# Mutating a minibinder against Fusarium EthD

The target is the ethyl tert-butyl ether degradation protein EthD from Fusarium: MSHQAFVLYPSGPSFDMDYYLKKHMPFVSAKFGPLGLKSWKIISFEEGAPFQVQATLEWDSIEAIDKAVASEAGKEVFGDVPNFYSEQPVLLKGPVVGAETISSS

The starting design is a 65-residue minibinder: EVMNLRDIFKDPEYFEKYLRKLIRRLEELGESEERAEQIRRALEEYRENGLEEGLEVLEEIVREQ

A model of the two together, with the target as the first chain:
Amino acid sequence: MSHQAFVLYPSGPSFDMDYYLKKHMPFVSAKFGPLGLKSWKIISFEEGAPFQVQATLEWDSIEAIDKAVASEAGKEVFGDVPNFYSEQPVLLKGPVVGAETISSS
Amino acid sequence: EVMNLRDIFKDPEYFEKYLRKLIRRLEELGESEERAEQIRRALEEYRENGLEEGLEVLEEIVREQ
């Protein structure tokens, strides 16, 4: 069973997507990969949405998420946010309680 | 489940460094002087009255965004 964390960036402020994809997310991979981060995806929402960007992060466990956020690595990752965004993101986490891959072959 | 800002900002020196970075970005972009002023207020409150009071101001700012 996978566990997911979400980082949602409210619309409004400038968001430096180039820095985010080229600097921040590789940094997140390096810092959180050893702590249980398995993969990430970035969604850029359409104009007018209440959030402009979402990171979807797949983790080994909720305990791994909590430990990573509380660690020195977590301070470094969260401390990088002002380099690309000027407000505070919304952070969510939880277990996947259902999933299905639907094939069309 | 929403993560608590207090869990992130336990270290006073880290809190100050974070706010200074944020102010710098806001000033360099020039896109919201109101937001820059709000963050400066949080930093000033931290410097005068400590981490708890600075965090209360930051939490209020976040609730309003």

The site on EthD includes a helical stretch bearing Val69, Lys75, Phe78 and Pro82, a loop from Tyr85 to Gln88, and a strand from Val90 to Lys93, with Ser14 on another loop. The binder meets it with an N-terminal loop and three helices.

Every structure and binding outcome here is a prediction, with no experiment behind it. Each mutant is built on the best design so far and compared with it. Mutated residues always belong to the binder, and the residues they touch belong to the target.

## Leucine 22 to phenylalanine, glutamine 65 to tyrosine

Leu22, in the first helix, rests on the target's Ser86. Gln65, at the C-terminus, lies against Glu87 and hydrogen-bonds to the Gln88 backbone.

The predicted interaction suffers, so the starting design stays. The model cannot place this mutant reliably. Either ring could be too bulky for the target's loop.

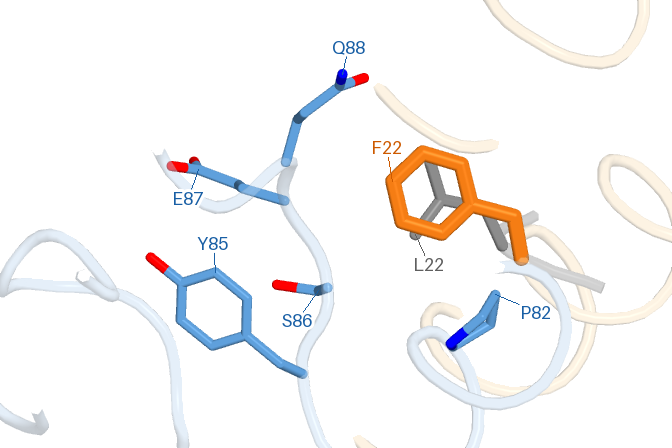
Leucine 22 to phenylalanine, with the old side chain gray, the new one orange, and target residues including Pro82 and Ser86 blue. Only one of the repeated predictions is pictured each time, with dashes for its possible hydrogen bonds; the text counts only contacts that most of the models share.

## Arginine 25 to leucine

Arg25, also in the first helix, hydrogen-bonds to the backbone of the target's Ser14, Asn83 and Phe84, and lies across Pro82 and Phe84 through Ser86.

From what the model says, leucine likely diminishes binding. No dependable pose emerges. Leucine's side chain cannot donate hydrogen bonds, which may leave the helix without an anchor.

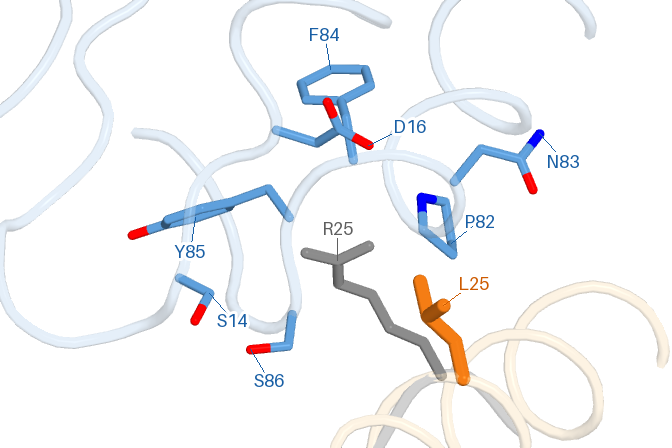
Arginine 25 to leucine, overlaid on the earlier pose near the target's Ser14, Asn83 and Phe84.

## Valine 2 to isoleucine, phenylalanine 9 to arginine, arginine 25 to valine

In the N-terminal loop, Val2 grazes the target's Leu91 and Leu92, while Phe9 has no lasting partner. Arg25 holds the target backbone.

Set against the starting design, the mutant has inferior predicted binding, and its position is uncertain. Losing arginine's hydrogen bonds is a plausible cause, though the other mutations may contribute.

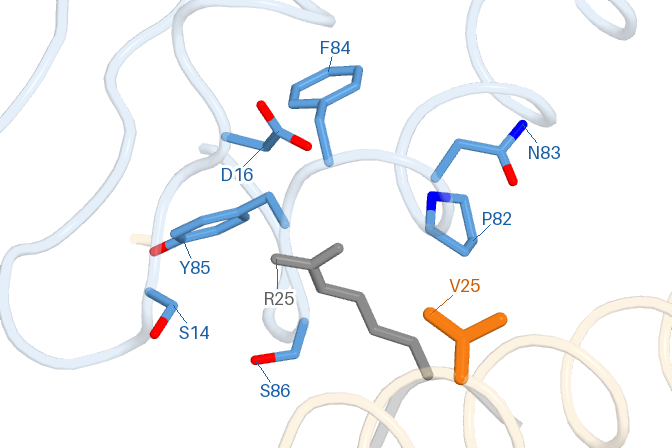
Arginine 25 to valine, overlaid on the earlier pose near the target's Pro82 through Ser86.

## Valine 2 to arginine

Val2 only brushes the target strand at Leu91 and Leu92.

Arginine shifts predicted binding favorably, and this mutant becomes the best design so far. Arg2 settles against Val90. Its long hydrocarbon stem may reach surface that valine cannot, while leaving the charged tip in water.

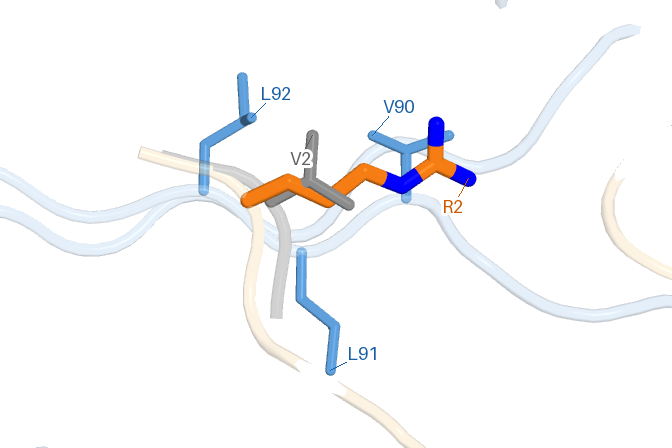
Valine 2 to arginine beside the target's Val90, Leu91 and Leu92.

## Aspartate 11 to serine, glutamate 31 to glutamine

Asp11 forms a salt bridge with the target's Lys75. Glu31, in the loop after the first helix, hydrogen-bonds to the side chain and backbone of the target's Ser14.

The modelled interaction suffers badly, and no convincing pose remains. Each mutation removes a negative charge from a polar contact, so either could be responsible.

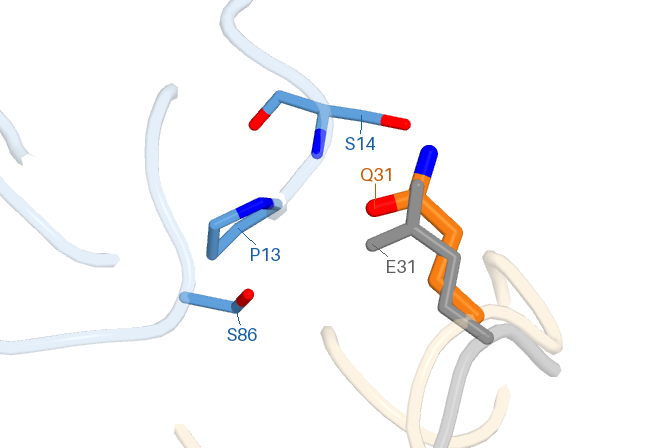
Glutamate 31 to glutamine, overlaid on the earlier pose near the target's Pro13, Ser14 and Ser86.

## Phenylalanine 9 to tyrosine, valine 62 to histidine

Phe9 now leans on the target's Phe78, and Val62, in the third helix, on Gln88.

According to the model, the pair likely weakens binding. Tyr9 leaves Phe78 and just grazes Gln88. His62 hydrogen-bonds to Gln88, but the binder's Tyr18 loses its own bond there. Trading one bond for another while giving up aromatic packing may be a net loss, even with binder Met3 newly touching target Ile65.

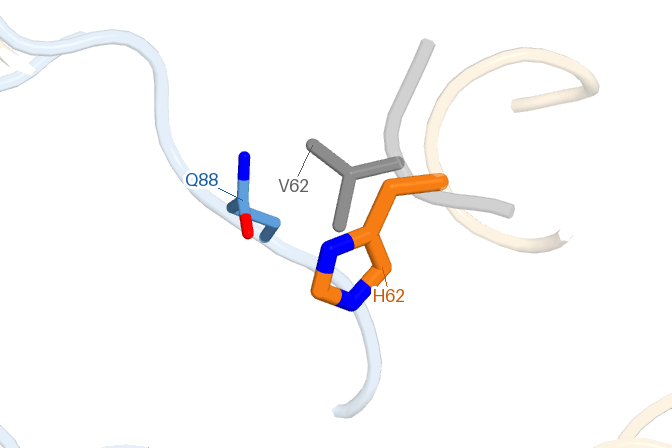
Valine 62 to histidine beside the target's Gln88.

## Glutamate 1 to tyrosine, arginine 25 to valine, glutamine 65 to asparagine

Glu1 lies against the target's Lys93 and pairs with it backbone to backbone. Arg25 bonds to the Asn83 and Phe84 backbone, and Gln65 to that of Gln88.

Compared with the best design so far, predicted binding is far inferior, with no trustworthy pose. Arg25 is again a suspect, but both chain ends change too.

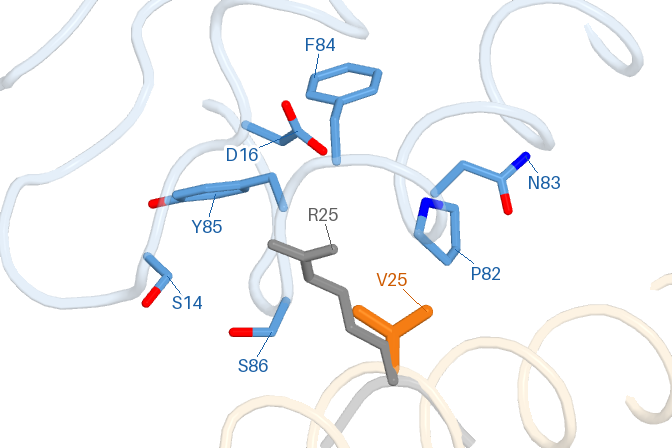
Arginine 25 to valine, overlaid on the earlier pose near the target's Asn83 and Phe84.

## Methionine 3 to isoleucine, leucine 5 to methionine, lysine 17 to glutamate

Met3 pairs with the backbone of the target's Leu91 and touches Leu91 and Lys93. Leu5 sits on Phe78. Lys17, in the first helix, has no regular partner.

Together these shift computed binding favorably, and all three are carried forward. Ile3 keeps methionine's contacts and adds Val69, Met5 only skims Gln88, and Glu17 stays free. The binder's Tyr14 also moves from the target's Gly79 to Glu72. Isoleucine is hydrophobic and favors extended backbones, which could suit this strand pairing, but its share of the gain is unknown.

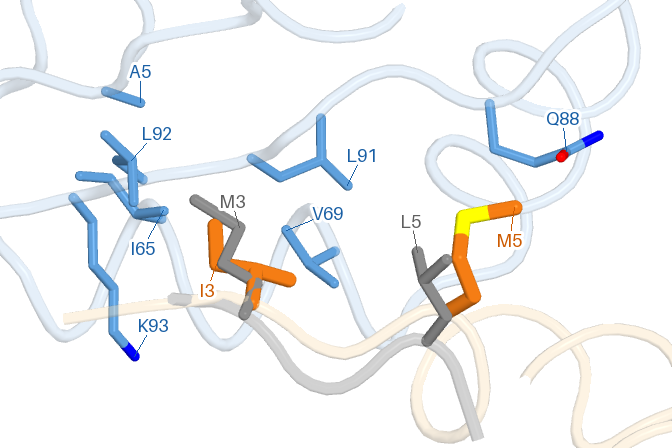
Methionine 3 to isoleucine and leucine 5 to methionine near the target's Val69, Gln88, Leu91 and Lys93.

## Glutamate 1 to serine

Glu1 meets the target's Lys93 through both packing and a backbone hydrogen bond.

The predicted interaction is essentially unaffected, and glutamate stays. Ser1 loses the packing but keeps the bond, which suggests that the main chain matters most here.

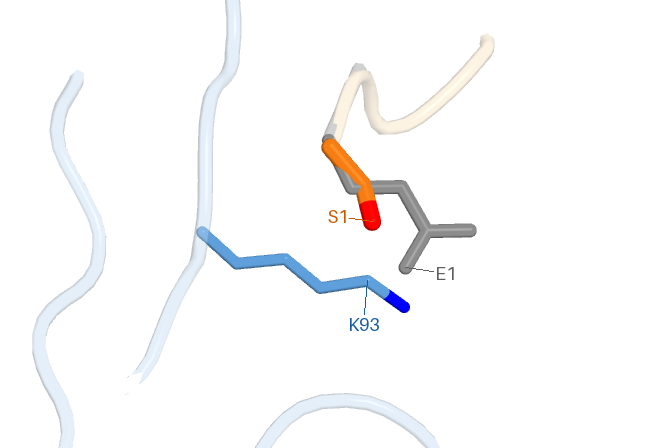
Glutamate 1 to serine beside the target's Lys93.

## Glutamate 34 to arginine

Glu34, in the second helix, makes no persistent contact with EthD.

The model says the charge reversal likely has little effect on binding, and it is not kept. Arg34 finds no partner either, presumably being too far away, although binder Tyr14 stops packing against target Glu72.

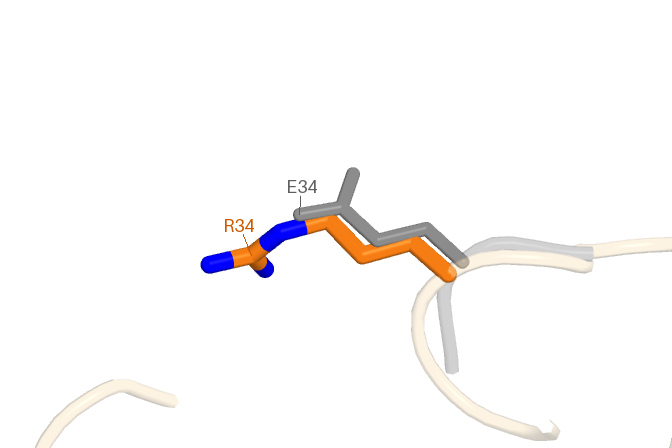
Glutamate 34 to arginine, with no target residue close enough to draw.

## Isoleucine 3 to valine, isoleucine 8 to valine

Ile3 touches the target's Val69, Leu91 and Lys93. Ile8, further along the same loop, rests on Phe78.

Next to the best design so far, this mutant has poorer predicted binding. Val3 keeps the strand pairing but no longer reaches Val69, while Val8 still meets Phe78. Each side chain is a carbon shorter, so looser hydrophobic packing is a reasonable explanation.

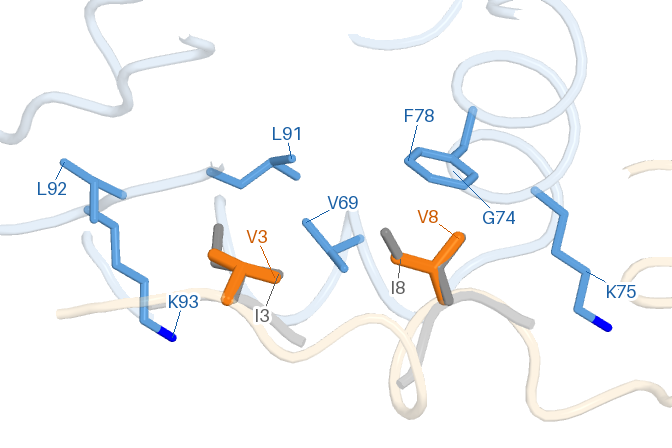
Isoleucines 3 and 8 to valine near the target's Val69, Phe78 and Leu91.

## Isoleucine 8 to leucine, leucine 26 to tryptophan

Ile8 contacts the target's Phe78, and Leu26, in the first helix, contacts Ser86.

The pair shifts predicted binding sharply for the worse, and the model finds no secure placement. Tryptophan may crowd the Ser86 loop, or leucine's different branching may fit Phe78 poorly.

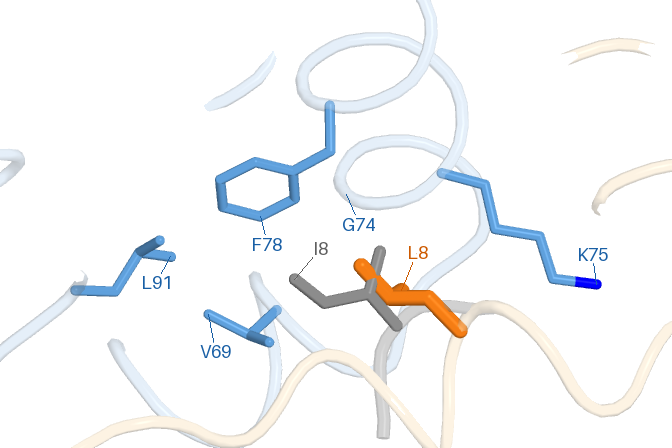
Isoleucine 8 to leucine near the target's Val69, Lys75 and Phe78.

## Isoleucine 8 to threonine, aspartate 11 to glutamate, arginine 25 to lysine

Ile8 sits on the target's Phe78, Asp11 forms a salt bridge with Lys75, and Arg25 bonds to the backbone of Ser14, Asn83 and Phe84.

The computed interaction suffers. Thr8 touches Lys75 and Phe78, but is more polar than isoleucine. Glu11 loses the salt bridge and approaches the like-charged Glu72. Lys25 lies on Pro82, Phe84 and Ser86 without the backbone bonds, hinting that positive charge alone cannot replace arginine's broad guanidinium group. Any of these could cost binding.

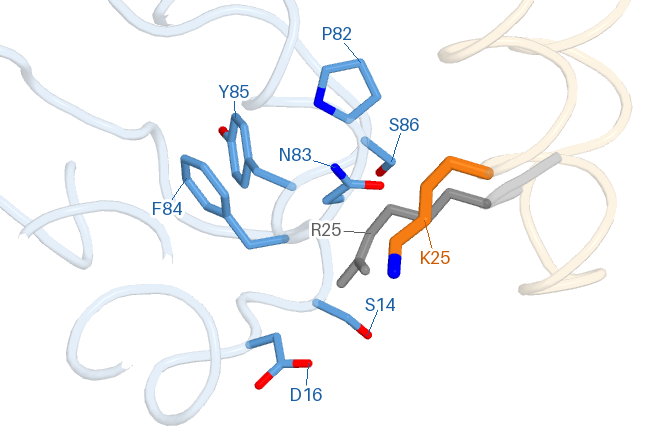
Arginine 25 to lysine near the target's Pro82, Phe84 and Ser86.

## Arginine 25 to glutamine, arginine 35 to tyrosine

Arg25 grips the target backbone, while Arg35, in the second helix, lies against Glu87.

By the model's account, these mutations likely diminish binding a great deal, and the pose is unresolved. Glutamine may be too short for Arg25's bonds, and tyrosine removes a positive charge beside an acidic residue.

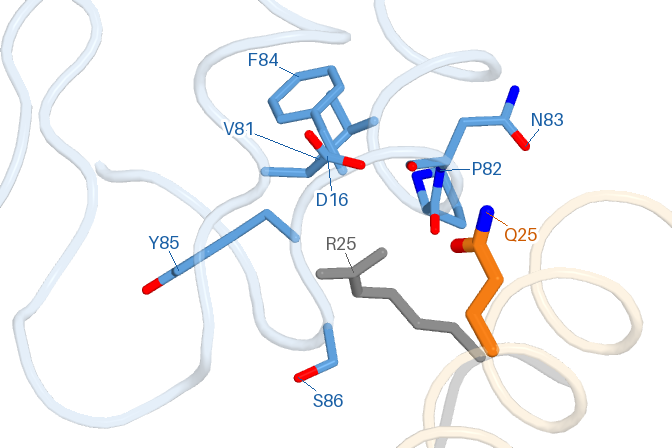
Arginine 25 to glutamine, overlaid on the earlier pose near the target's Pro82 through Ser86.

## Glutamate 1 to serine, tyrosine 14 to alanine

Glu1 pairs with the target's Lys93. The binder's Tyr14, in the first helix, hydrogen-bonds to Glu72 and lies against Glu72 and Lys75.

Set against the best design so far, the mutant has superior predicted binding and takes its place. Ser1 retains the Lys93 contacts, Ala14 touches only Lys75, and Arg25 regains a contact with Pro82. Since serine alone made little difference, alanine probably drives the gain. It favors helices, and its small size may let this one sit better despite the lost hydrogen bond.

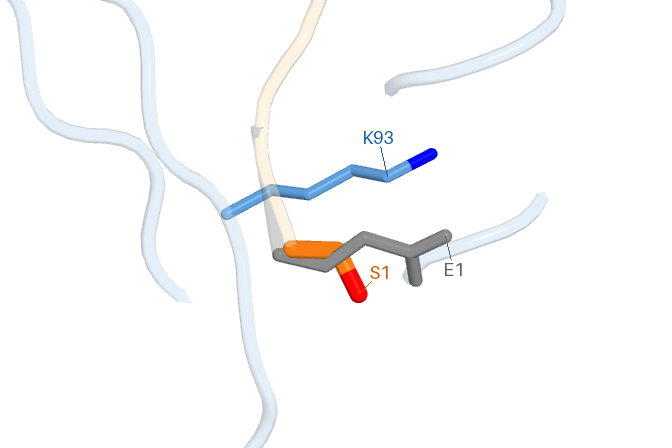
Glutamate 1 to serine beside the target's Lys93.

## Asparagine 4 to arginine, lysine 10 to threonine

In the binder's N-terminal loop, Asn4 has no stable partner and Lys10 just brushes the target's Ala70.

These mutations shift modelled binding favorably, and both are kept. Arg4 stays unengaged. Thr10 hydrogen-bonds to Lys75, while Asp11 loses its salt bridge to that residue. Replacing a positive charge with a hydroxyl near a target lysine could help, though neither mutation is tried alone.

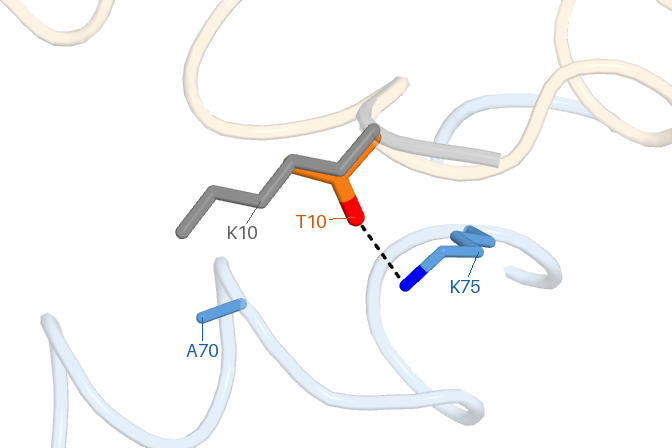
Lysine 10 to threonine near the target's Ala70 and Lys75.

## Glutamate 53 to alanine, glutamine 65 to asparagine

Glu53, in the third helix, has no consistent contact. Gln65 touches the target's Glu87 and bonds to the Gln88 backbone.

The predicted interaction barely changes, and neither mutation is retained. Neither new residue holds on to EthD, so Gln65's contacts appear dispensable, perhaps because chain ends tend to be mobile.

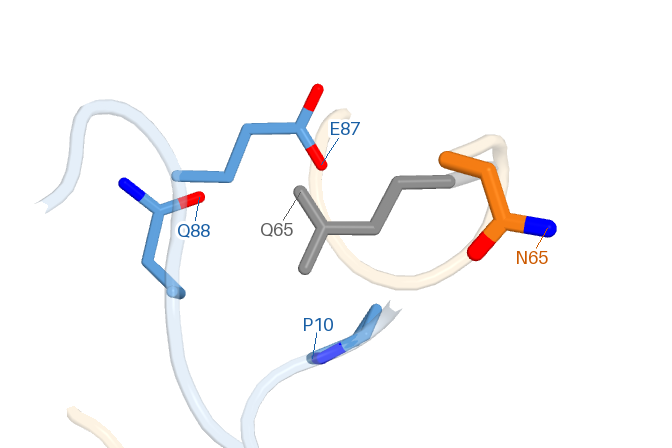
Glutamine 65 to asparagine near the target's Pro10, Glu87 and Gln88.

## Arginine 25 to leucine, in the updated design

Arg25 now covers the target's Pro82 and Phe84 through Ser86, bonding to the Asn83 and Phe84 backbone.

From what the model says, leucine likely diminishes binding greatly. Leu25 still touches Pro82, Tyr85 and Ser86, but the backbone bonds vanish, as does Thr10's bond to Lys75. Hydrophobic contact apparently cannot substitute for arginine's polar anchoring.

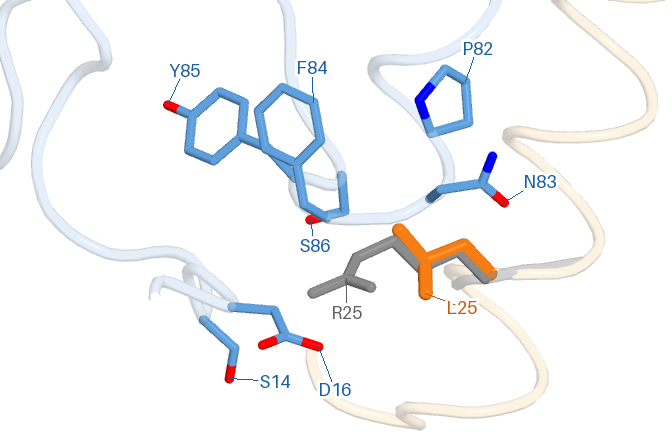
Arginine 25 to leucine near the target's Pro82 through Ser86.

## Lysine 21 to arginine

Lys21, in the first helix, bonds to the backbone of the target's Gly79 and rests on Pro82.

Compared with the best design so far, predicted binding is about the same, so lysine stays. Arg21 makes the same contacts, suggesting that either long, positively charged donor will do.

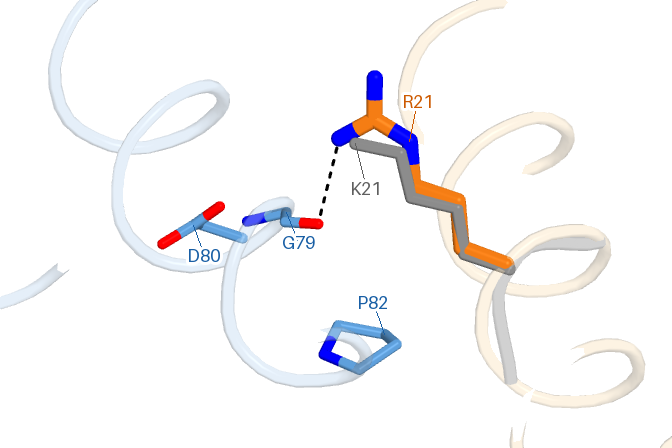
Lysine 21 to arginine near the target's Gly79, Asp80 and Pro82.

## What EthD wants from a binder

The best design overall carries Ser1, Arg2, Ile3, Arg4, Met5, Thr10, Ala14 and Glu17: SRIRMRDIFTDPEAFEEYLRKLIRRLEELGESEERAEQIRRALEEYRENGLEEGLEVLEEIVREQ

Its predicted binding is far better than the starting design's, and the model is confident of its interface.

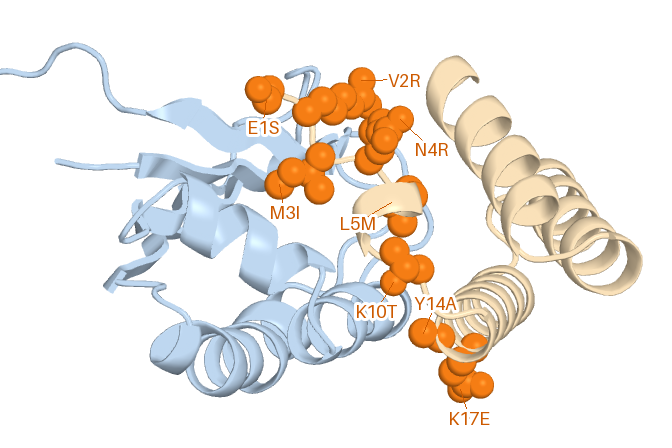
The final complex, with the target pale blue, the binder pale orange, and side chains that differ from the start as orange spheres.

The predictions most clearly favor arginine at binder position 25, donating hydrogen bonds to the target backbone at Asn83 and Phe84. Every mutant that replaces it fares worse, including leucine on its own.

They also favor an N-terminus paired with the target strand at Leu91 and Lys93. Position 1 accepts glutamate or serine, and arginine beats valine at 2, although its Val90 contact does not persist in the final model. Hydrophobic side chains cover Val69 and Phe78: isoleucine at 3 and 8, and phenylalanine at 9. Near Lys75, the preferred design has a small hydroxyl at 10, aspartate at 11 and alanine at 14.

Elsewhere, lysine or arginine at 21 serves the Gly79 backbone. The final model also places Leu22 and Leu26 on the target's Ser86, Glu31 on Ser14, Arg35 in a salt bridge with Glu87, and Tyr18 and Val62 at Gln88. Positions 34, 53 and 65 tolerate the mild or distant changes made in the neutral mutants.

Above all, the predictions argue against giving up Arg25. More tentatively, since these mutations come in combinations, they disfavor large rings at 22 and 26, smaller side chains at 3 and 8, neutralizing 11 and 31, and extending an acid toward the target's Glu72.